# Reviewing an antibody Fv against a Streptosporangiaceae sigma factor

The binder covers a largely helical, arginine-rich surface of a sigma factor from Streptosporangiaceae. The patch takes in two helical stretches and the short, partly acidic loop between them. The sequence shown may be just one domain of the protein.

Target: MSGVEHDFGAFVAARATSLLRVAYLACGDETEAEDLLQTALERTYRKWDRVDHDNPEPYVRRVIVNAAISRARRRAVLSIVPMHSPPERPARGGGPG

Starting Fv: VH: EVKLEESGGGLVQPGGSMKLSCVASGFTFGLVEMNWVRQSPEKGLEWVAEIYFRSSKYVTYYAESVKGRFTISSDKSKRSVYLQMNNLRAEDTGIYFCSLYEDVNHYWGQGTLVTVSS VL: QAVVTQESALTTSPGETVTLTCRSSTGAIDGRHDANWVQEKPDHLFTGLIGGTDDRNPGVPARFSGSLIGDKAALTITGAQTDDEAIYFCALEYKKTWVFGGGTKLTVL

Binder residues are labelled VH or VL and numbered sequentially along each chain, not by an antibody numbering scheme. All structures, and all verdicts on whether an edit strengthens, weakens or preserves binding, come from computation rather than measurement. Each round edits the running best and is compared with it.

## Round 1: VH Val104Leu

With VH Val104Leu, the design ranks lower than the start. Valine in CDR-H3 rests against target Arg43, whereas the leucine variant yields no reliable binding pose. The longer side chain may fit this spot poorly, though there is no dependable structure to confirm it. Valine stays.

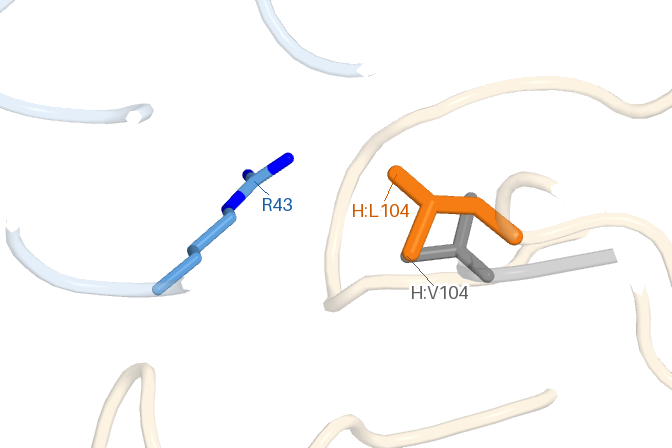
VH Val104Leu beside target Arg43, with the old side chain in gray, the new one in orange and target residues in blue. Throughout, dashed lines are the polar contacts of just the one model drawn; the text counts only contacts that most of the models share.

## Round 2: VH Tyr52Trp and VH Glu102Ser

Together, VH Tyr52Trp and VH Glu102Ser make a poorer predicted binder. The tyrosine in CDR-H2 lies against target Arg50, and the glutamate in CDR-H3 forms a salt bridge with target Arg62. The variant cannot be placed with confidence. A bulkier ring, a missing charge or both could be responsible, and neither edit is kept.

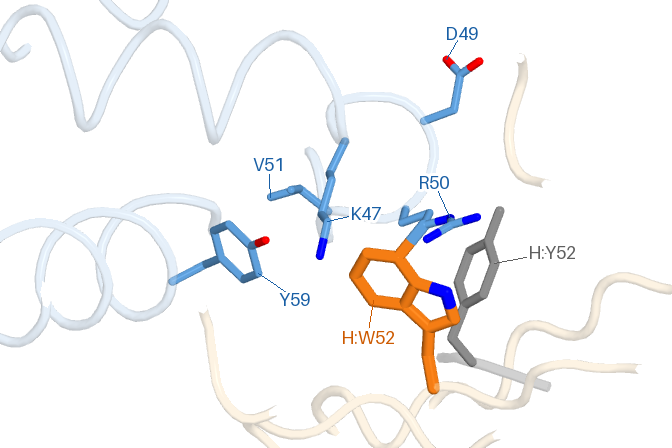
VH Tyr52Trp with target Lys47, Asp49, Arg50, Val51 and Tyr59.

## Round 3: VH Glu33Gln and VL Gly31Lys

The design carrying VH Glu33Gln and VL Gly31Lys ranks higher and becomes the running best. In CDR-H1, the glutamate's salt bridge to target Lys47 gives way to glutamine leaning on target Arg50. In CDR-L1, glycine's backbone hydrogen bond to target Arg46 is replaced by lysine lying along that arginine, despite their like charges.

Elsewhere, VH Arg54 gains a hydrogen bond to the backbone of target Asp49 and touches target Asp49 and His53, while VH Asp103 loses a backbone hydrogen bond to target Lys47. The added packing may outweigh the less favorable charges, but neither edit can be credited separately.

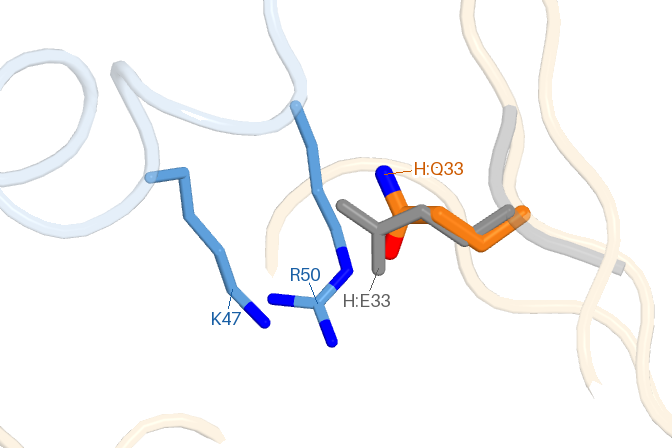
VH Glu33Gln with target Lys47 and Arg50.

## Round 4: VL Asp55Glu

VL Asp55Glu is predicted to bind more tightly and is carried forward. Aspartate at this CDR-L2 position pairs with target Arg43. Glutamate keeps that salt bridge, forms another with target Arg74 and hydrogen-bonds to target Ser70. Its extra methylene appears to bring the same charge within reach of more partners.

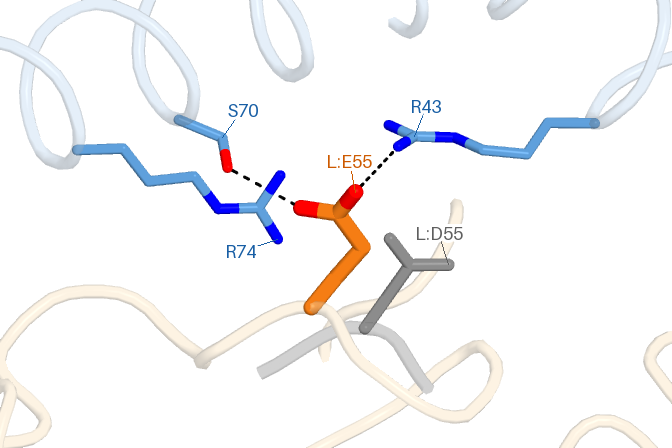
VL Asp55Glu with target Arg43, Ser70 and Arg74.

## Round 5: VH Glu50Lys and VH Ser55Ala

Combining VH Glu50Lys with VH Ser55Ala ranks far lower. In the running best, these CDR-H2 residues supply a salt bridge to target Arg50 and a backbone hydrogen bond to target Asp52, respectively. No trustworthy pose emerges for the variant. Placing a positive charge where an acid meets an arginine is the likelier problem, but the alanine may contribute. Both are discarded.

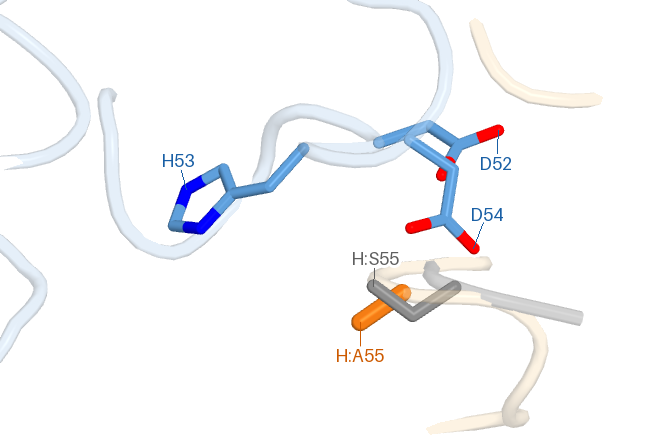
VH Ser55Ala with target Asp52, His53 and Asp54.

## Round 6: VL Arg32Met

VL Arg32Met is predicted to be harmless, ranking about level with the running best, which stays as it is. The CDR-L1 arginine only grazes target Arg46, while methionine settles against it. VH Gln33 gains a hydrogen bond to target Arg50, and VH Glu50 loses its packing there. These changes may offset one another, and the positive charge at VL 32 seems dispensable.

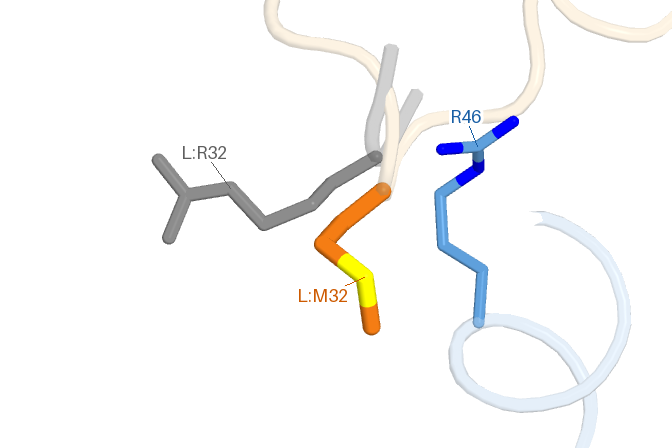
VL Arg32Met beside target Arg46.

## Round 7: VH Arg54Asn and VL Arg32Trp

With VH Arg54Asn and VL Arg32Trp, the modelled interaction gets much weaker. VH Arg54 bonds to the backbone of target Asp49 and lies against target Asp49 and Val51, but asparagine touches target Asp52 instead. The tryptophan meets target Glu42 and Tyr45 rather than Arg46.

The pose also shifts. New hydrogen bonds form to target Lys47, Arg50 and Asp52, while VH Leu31 leaves target Pro58, VH Glu50 loses packing with target Arg50, and VH Tyr52 loses its bond to the target Asp49 backbone. The new contacts apparently do not repay the old. Either edit could drive the shift, and neither is kept.

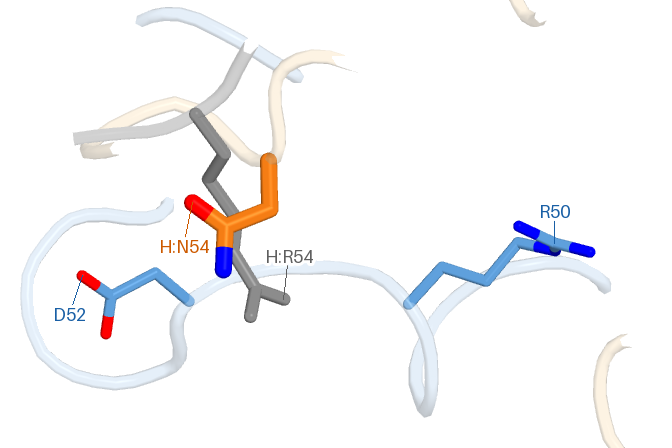
VH Arg54Asn with target Arg50 and Asp52, the old binder laid onto the new pose.

## Round 8: VH Ser55His and VH Glu102Leu

The pairing of VH Ser55His and VH Glu102Leu is predicted to be harmful and is dropped. Histidine retains the backbone hydrogen bond to target Asp52, touches target His53 and bonds to target Asp54. VH Arg54 also gains a salt bridge with target Asp49. Leucine still contacts target Arg62 but cannot pair with its charge. That lost salt bridge plausibly outweighs the gains along the loop, although the edits are not separated.

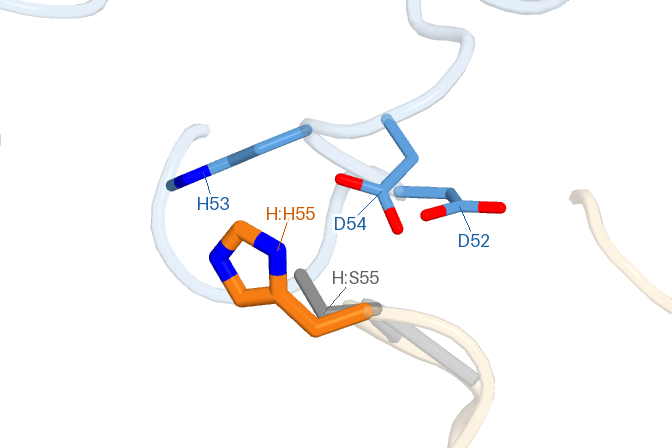
VH Ser55His with target Asp52, His53 and Asp54.

## Round 9: VH Tyr52Lys and VH Phe53Gly

VH Tyr52Lys plus VH Phe53Gly gives a far poorer predicted binder. The tyrosine sits against target Asp49 and Arg50 and bonds to the Asp49 backbone, while the phenylalanine just brushes target Asp52. The variant has no credible pose. Lysine may repel target Arg50, and glycine may loosen CDR-H2. Both aromatic residues stay.

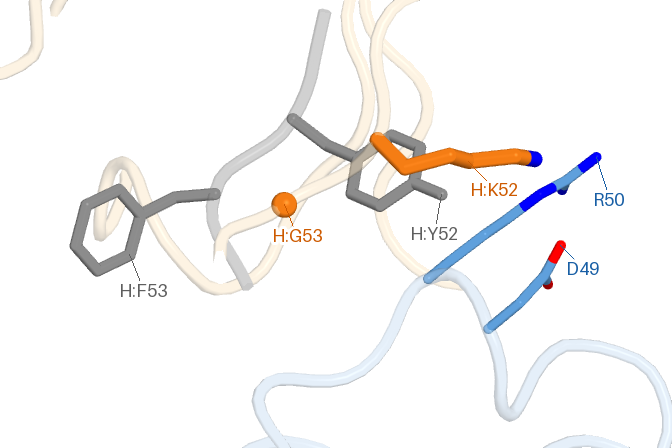
VH Tyr52Lys and VH Phe53Gly with target Asp49 and Arg50.

## Round 10: VH Arg54Lys

VH Arg54Lys leaves predicted binding essentially unchanged, so the running best keeps arginine. Lysine preserves the hydrogen bond to the target Asp49 backbone and the contacts with target Asp49 and Val51, and also reaches target His53. Either long, basic side chain seems to serve. VH Tyr52 loses its own bond to the Asp49 backbone at no evident net cost.

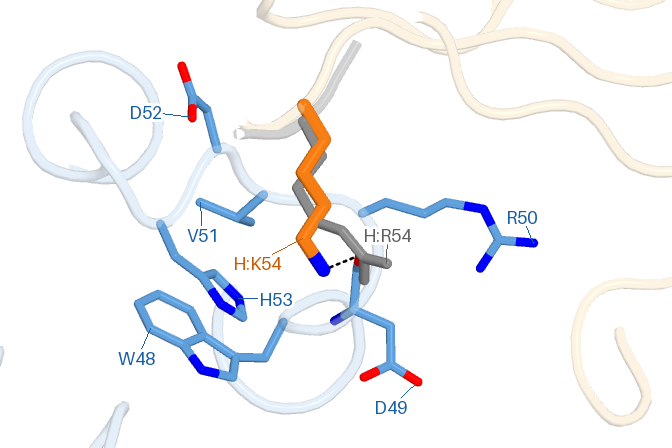
VH Arg54Lys beside the target stretch from Trp48 to His53.

## Round 11: VH Asp103Gly

With VH Asp103Gly, the Fv is predicted to bind far more weakly. In the running best, this CDR-H3 aspartate joins both helical stretches of the target, with a salt bridge to Arg43, a backbone hydrogen bond to Lys47, packing against Val63 and a hydrogen bond to Asn66. Glycine leaves the pose unresolved. It removes the side chain and adds flexibility, probably costing the Fv an anchor, and is rejected.

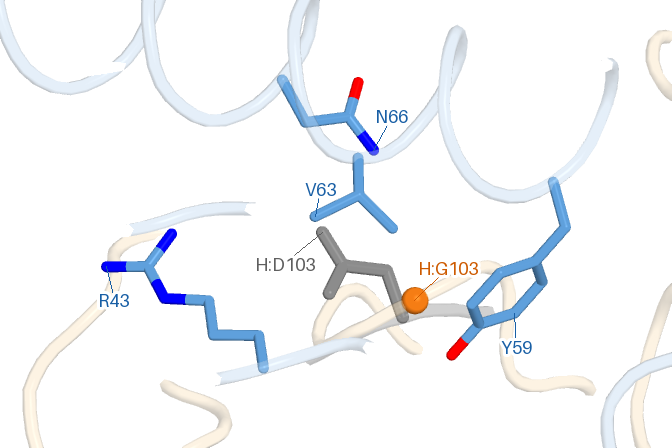
VH Asp103Gly with target Arg43, Tyr59, Val63 and Asn66.

## Round 12: VH Tyr52Trp and VH Ser55Thr

The variant with VH Tyr52Trp and VH Ser55Thr ranks far lower and is set aside. The original residues hold target Asp49, Arg50 and Asp52, but the new pair gives no dependable pose. Tryptophan at VH 52 also features in round 2, which suggests that it is too bulky, though it is never tested alone.

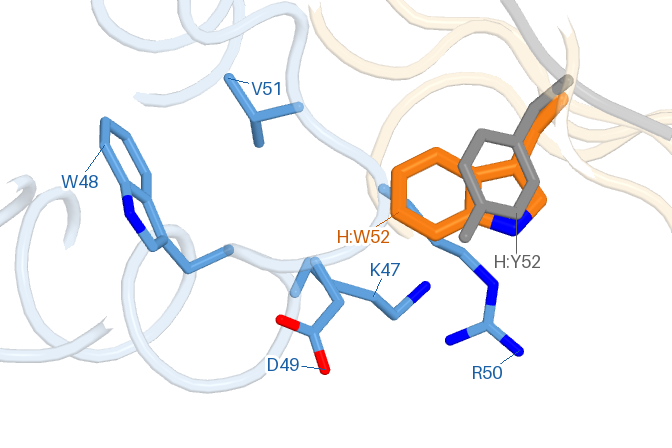
VH Tyr52Trp with the target stretch from Lys47 to Val51, the variant laid onto the earlier design's pose.

## Round 13: VH Asp103Trp

For VH Asp103Trp, the modelled interaction becomes much weaker. Tryptophan keeps the contact with target Val63 but none of aspartate's polar links to target Arg43, Lys47 and Asn66. Its neighbors suffer too, as VH Glu102 loses packing with target Arg62 and VH Val104 with target Arg43. Taken with the glycine result, this suggests that the site needs a compact polar acid, for which bulk is no substitute. Aspartate stays.

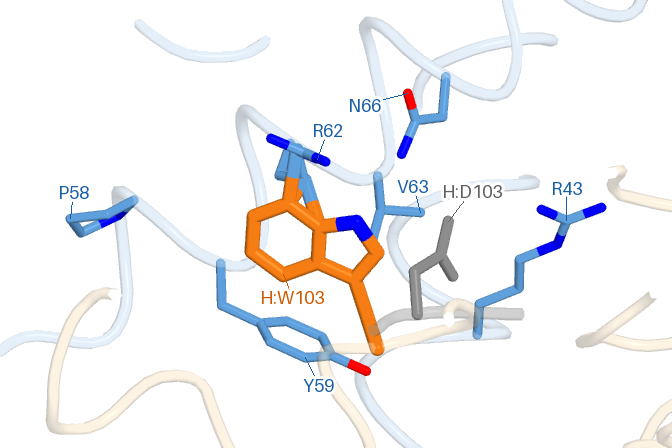
VH Asp103Trp with target Arg43, Pro58, Tyr59, Arg62, Val63 and Asn66.

## Round 14: VL Glu55Ile

VL Glu55Ile ranks lower, and glutamate is retained. The salt bridges to target Arg43 and Arg74 and the hydrogen bond to target Ser70 vanish, leaving isoleucine only in faint contact with Arg43 and Ser70. Along with round 4, this points to a need for both charge and reach.

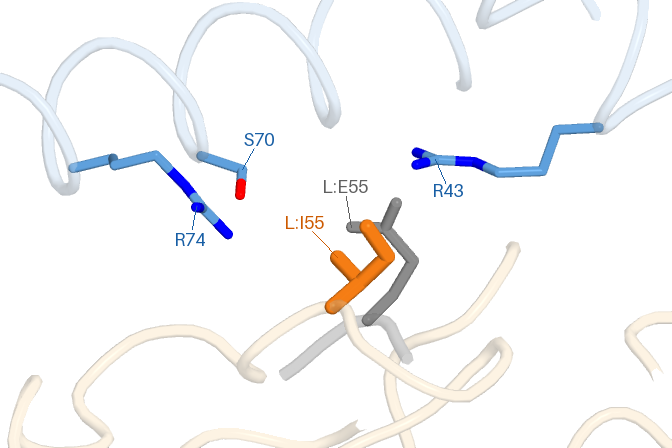
VL Glu55Ile with target Arg43, Ser70 and Arg74.

## Round 15: VH Tyr52Phe and VL Arg32Met

Jointly, VH Tyr52Phe and VL Arg32Met are predicted to be helpful, and both enter the running best. Phenylalanine keeps a ring against target Arg50 while giving up tyrosine's contact and hydrogen bond with target Asp49. Methionine again lies against target Arg46, which arginine only skims.

Since methionine alone is neutral in round 6, the gain probably comes from phenylalanine or from the combination. The hydroxyl seems unnecessary, but the contacts do not show why removing it would help.

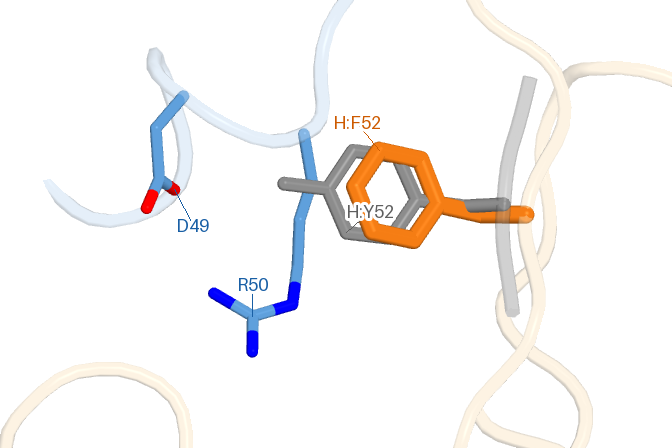
VH Tyr52Phe with target Asp49 and Arg50.

## Round 16: VH Glu102Asp

VH Glu102Asp produces a far poorer predicted binder and is not kept. Glutamate lies along target Arg62 and forms a salt bridge with it, whereas aspartate makes no lasting target contact. Hydrogen bonds from VH Thr28 to target Arg62 and from VH Asp103 to target Asn66 also disappear. The charge is unchanged, so the shorter reach is the likely cause.

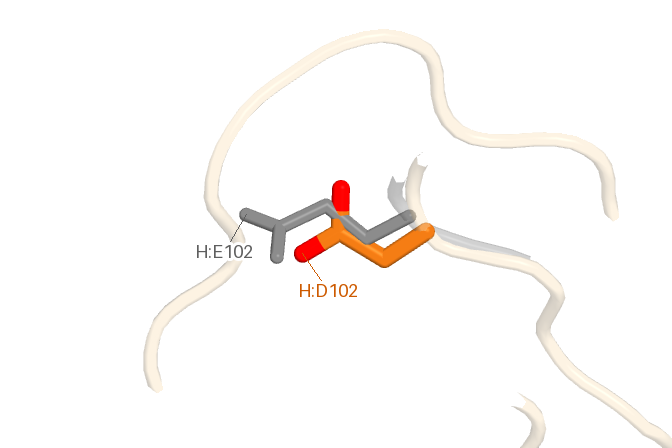
VH Glu102Asp with the old binder laid onto the new pose, and no target residue near enough to be drawn.

## Round 17: VH Leu31Ala and VL Met32Leu

With VH Leu31Ala and VL Met32Leu, the design ranks lower, so both are discarded. The CDR-H1 leucine covers target Pro58 and Tyr59, while alanine reaches only Tyr59. Leucine at VL 32 contacts target Arg46 as methionine does. VH Arg54 gains contact with target Asp52, but VH Thr28 loses its hydrogen bond to target Arg62. Reduced hydrophobic cover is a plausible cause, although the VL edit may share in the loss.

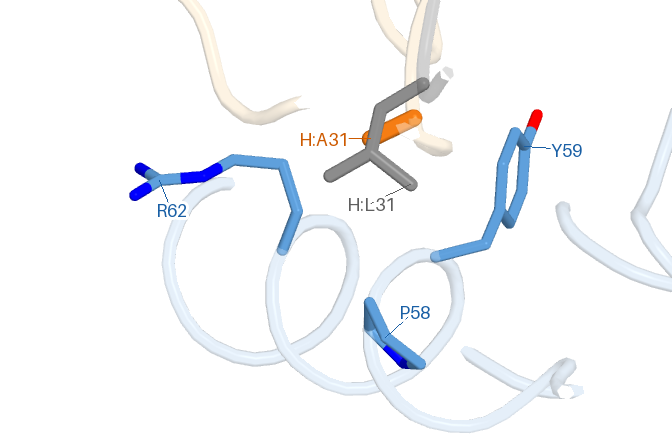
VH Leu31Ala with target Pro58, Tyr59 and Arg62.

## The resulting design

The overall best is the design from round 15, carrying VH Glu33Gln and Tyr52Phe with VL Gly31Lys, Arg32Met and Asp55Glu. It ranks far higher than the start, and its predicted interface is moderately confident.

Final Fv: VH: EVKLEESGGGLVQPGGSMKLSCVASGFTFGLVQMNWVRQSPEKGLEWVAEIFFRSSKYVTYYAESVKGRFTISSDKSKRSVYLQMNNLRAEDTGIYFCSLYEDVNHYWGQGTLVTVSS VL: QAVVTQESALTTSPGETVTLTCRSSTGAIDKMHDANWVQEKPDHLFTGLIGGTDERNPGVPARFSGSLIGDKAALTITGAQTDDEAIYFCALEYKKTWVFGGGTKLTVL

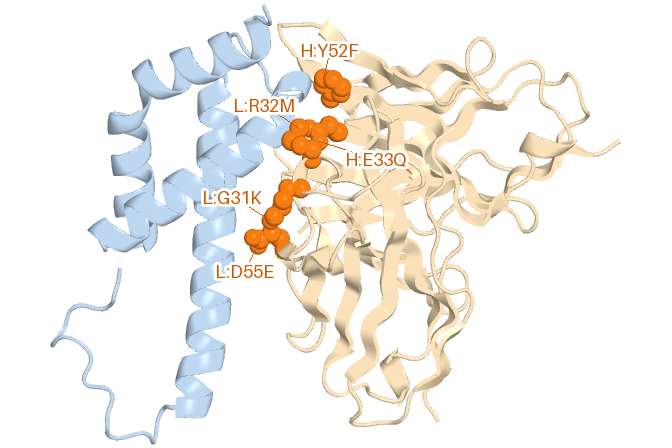
The final complex, with the target in pale blue, the binder in pale orange and side chains that differ from the start as orange spheres.

## What this target wants from a binder

The predictions favor acids of the right length facing the target's arginines. The clearest cases are aspartate at VH 103, against target Arg43 and Asn66, glutamate at VH 102 for target Arg62, and glutamate at VL 55. The last retains its salt bridge to target Arg43 in the final model, though not the one to Arg74. VH Glu50 pairs with target Arg50 and is worth keeping. VL Asp34 and Glu93 meet target Lys47, with Glu93 also reaching Arg50, but neither is tested.

Around these charges, the models favor moderately sized packing groups: VH Phe52 and Gln33 at target Arg50, VH Val104 at target Arg43, VH Leu31 over target Pro58 and Tyr59, and VL Lys31 and Met32 along target Arg46. Most of this evidence comes from paired edits. At VH 54, either arginine or lysine suits the surface around target Asp49.

The predictions argue against shortening or neutralizing the key acids, replacing VH Asp103 with glycine or tryptophan, and enlarging VH Val104 to leucine. More tentatively, they disfavor lysine at VH 50 or 52, tryptophan at VH 52, and changes that trade contacts on the helices for new ones along the target's loop.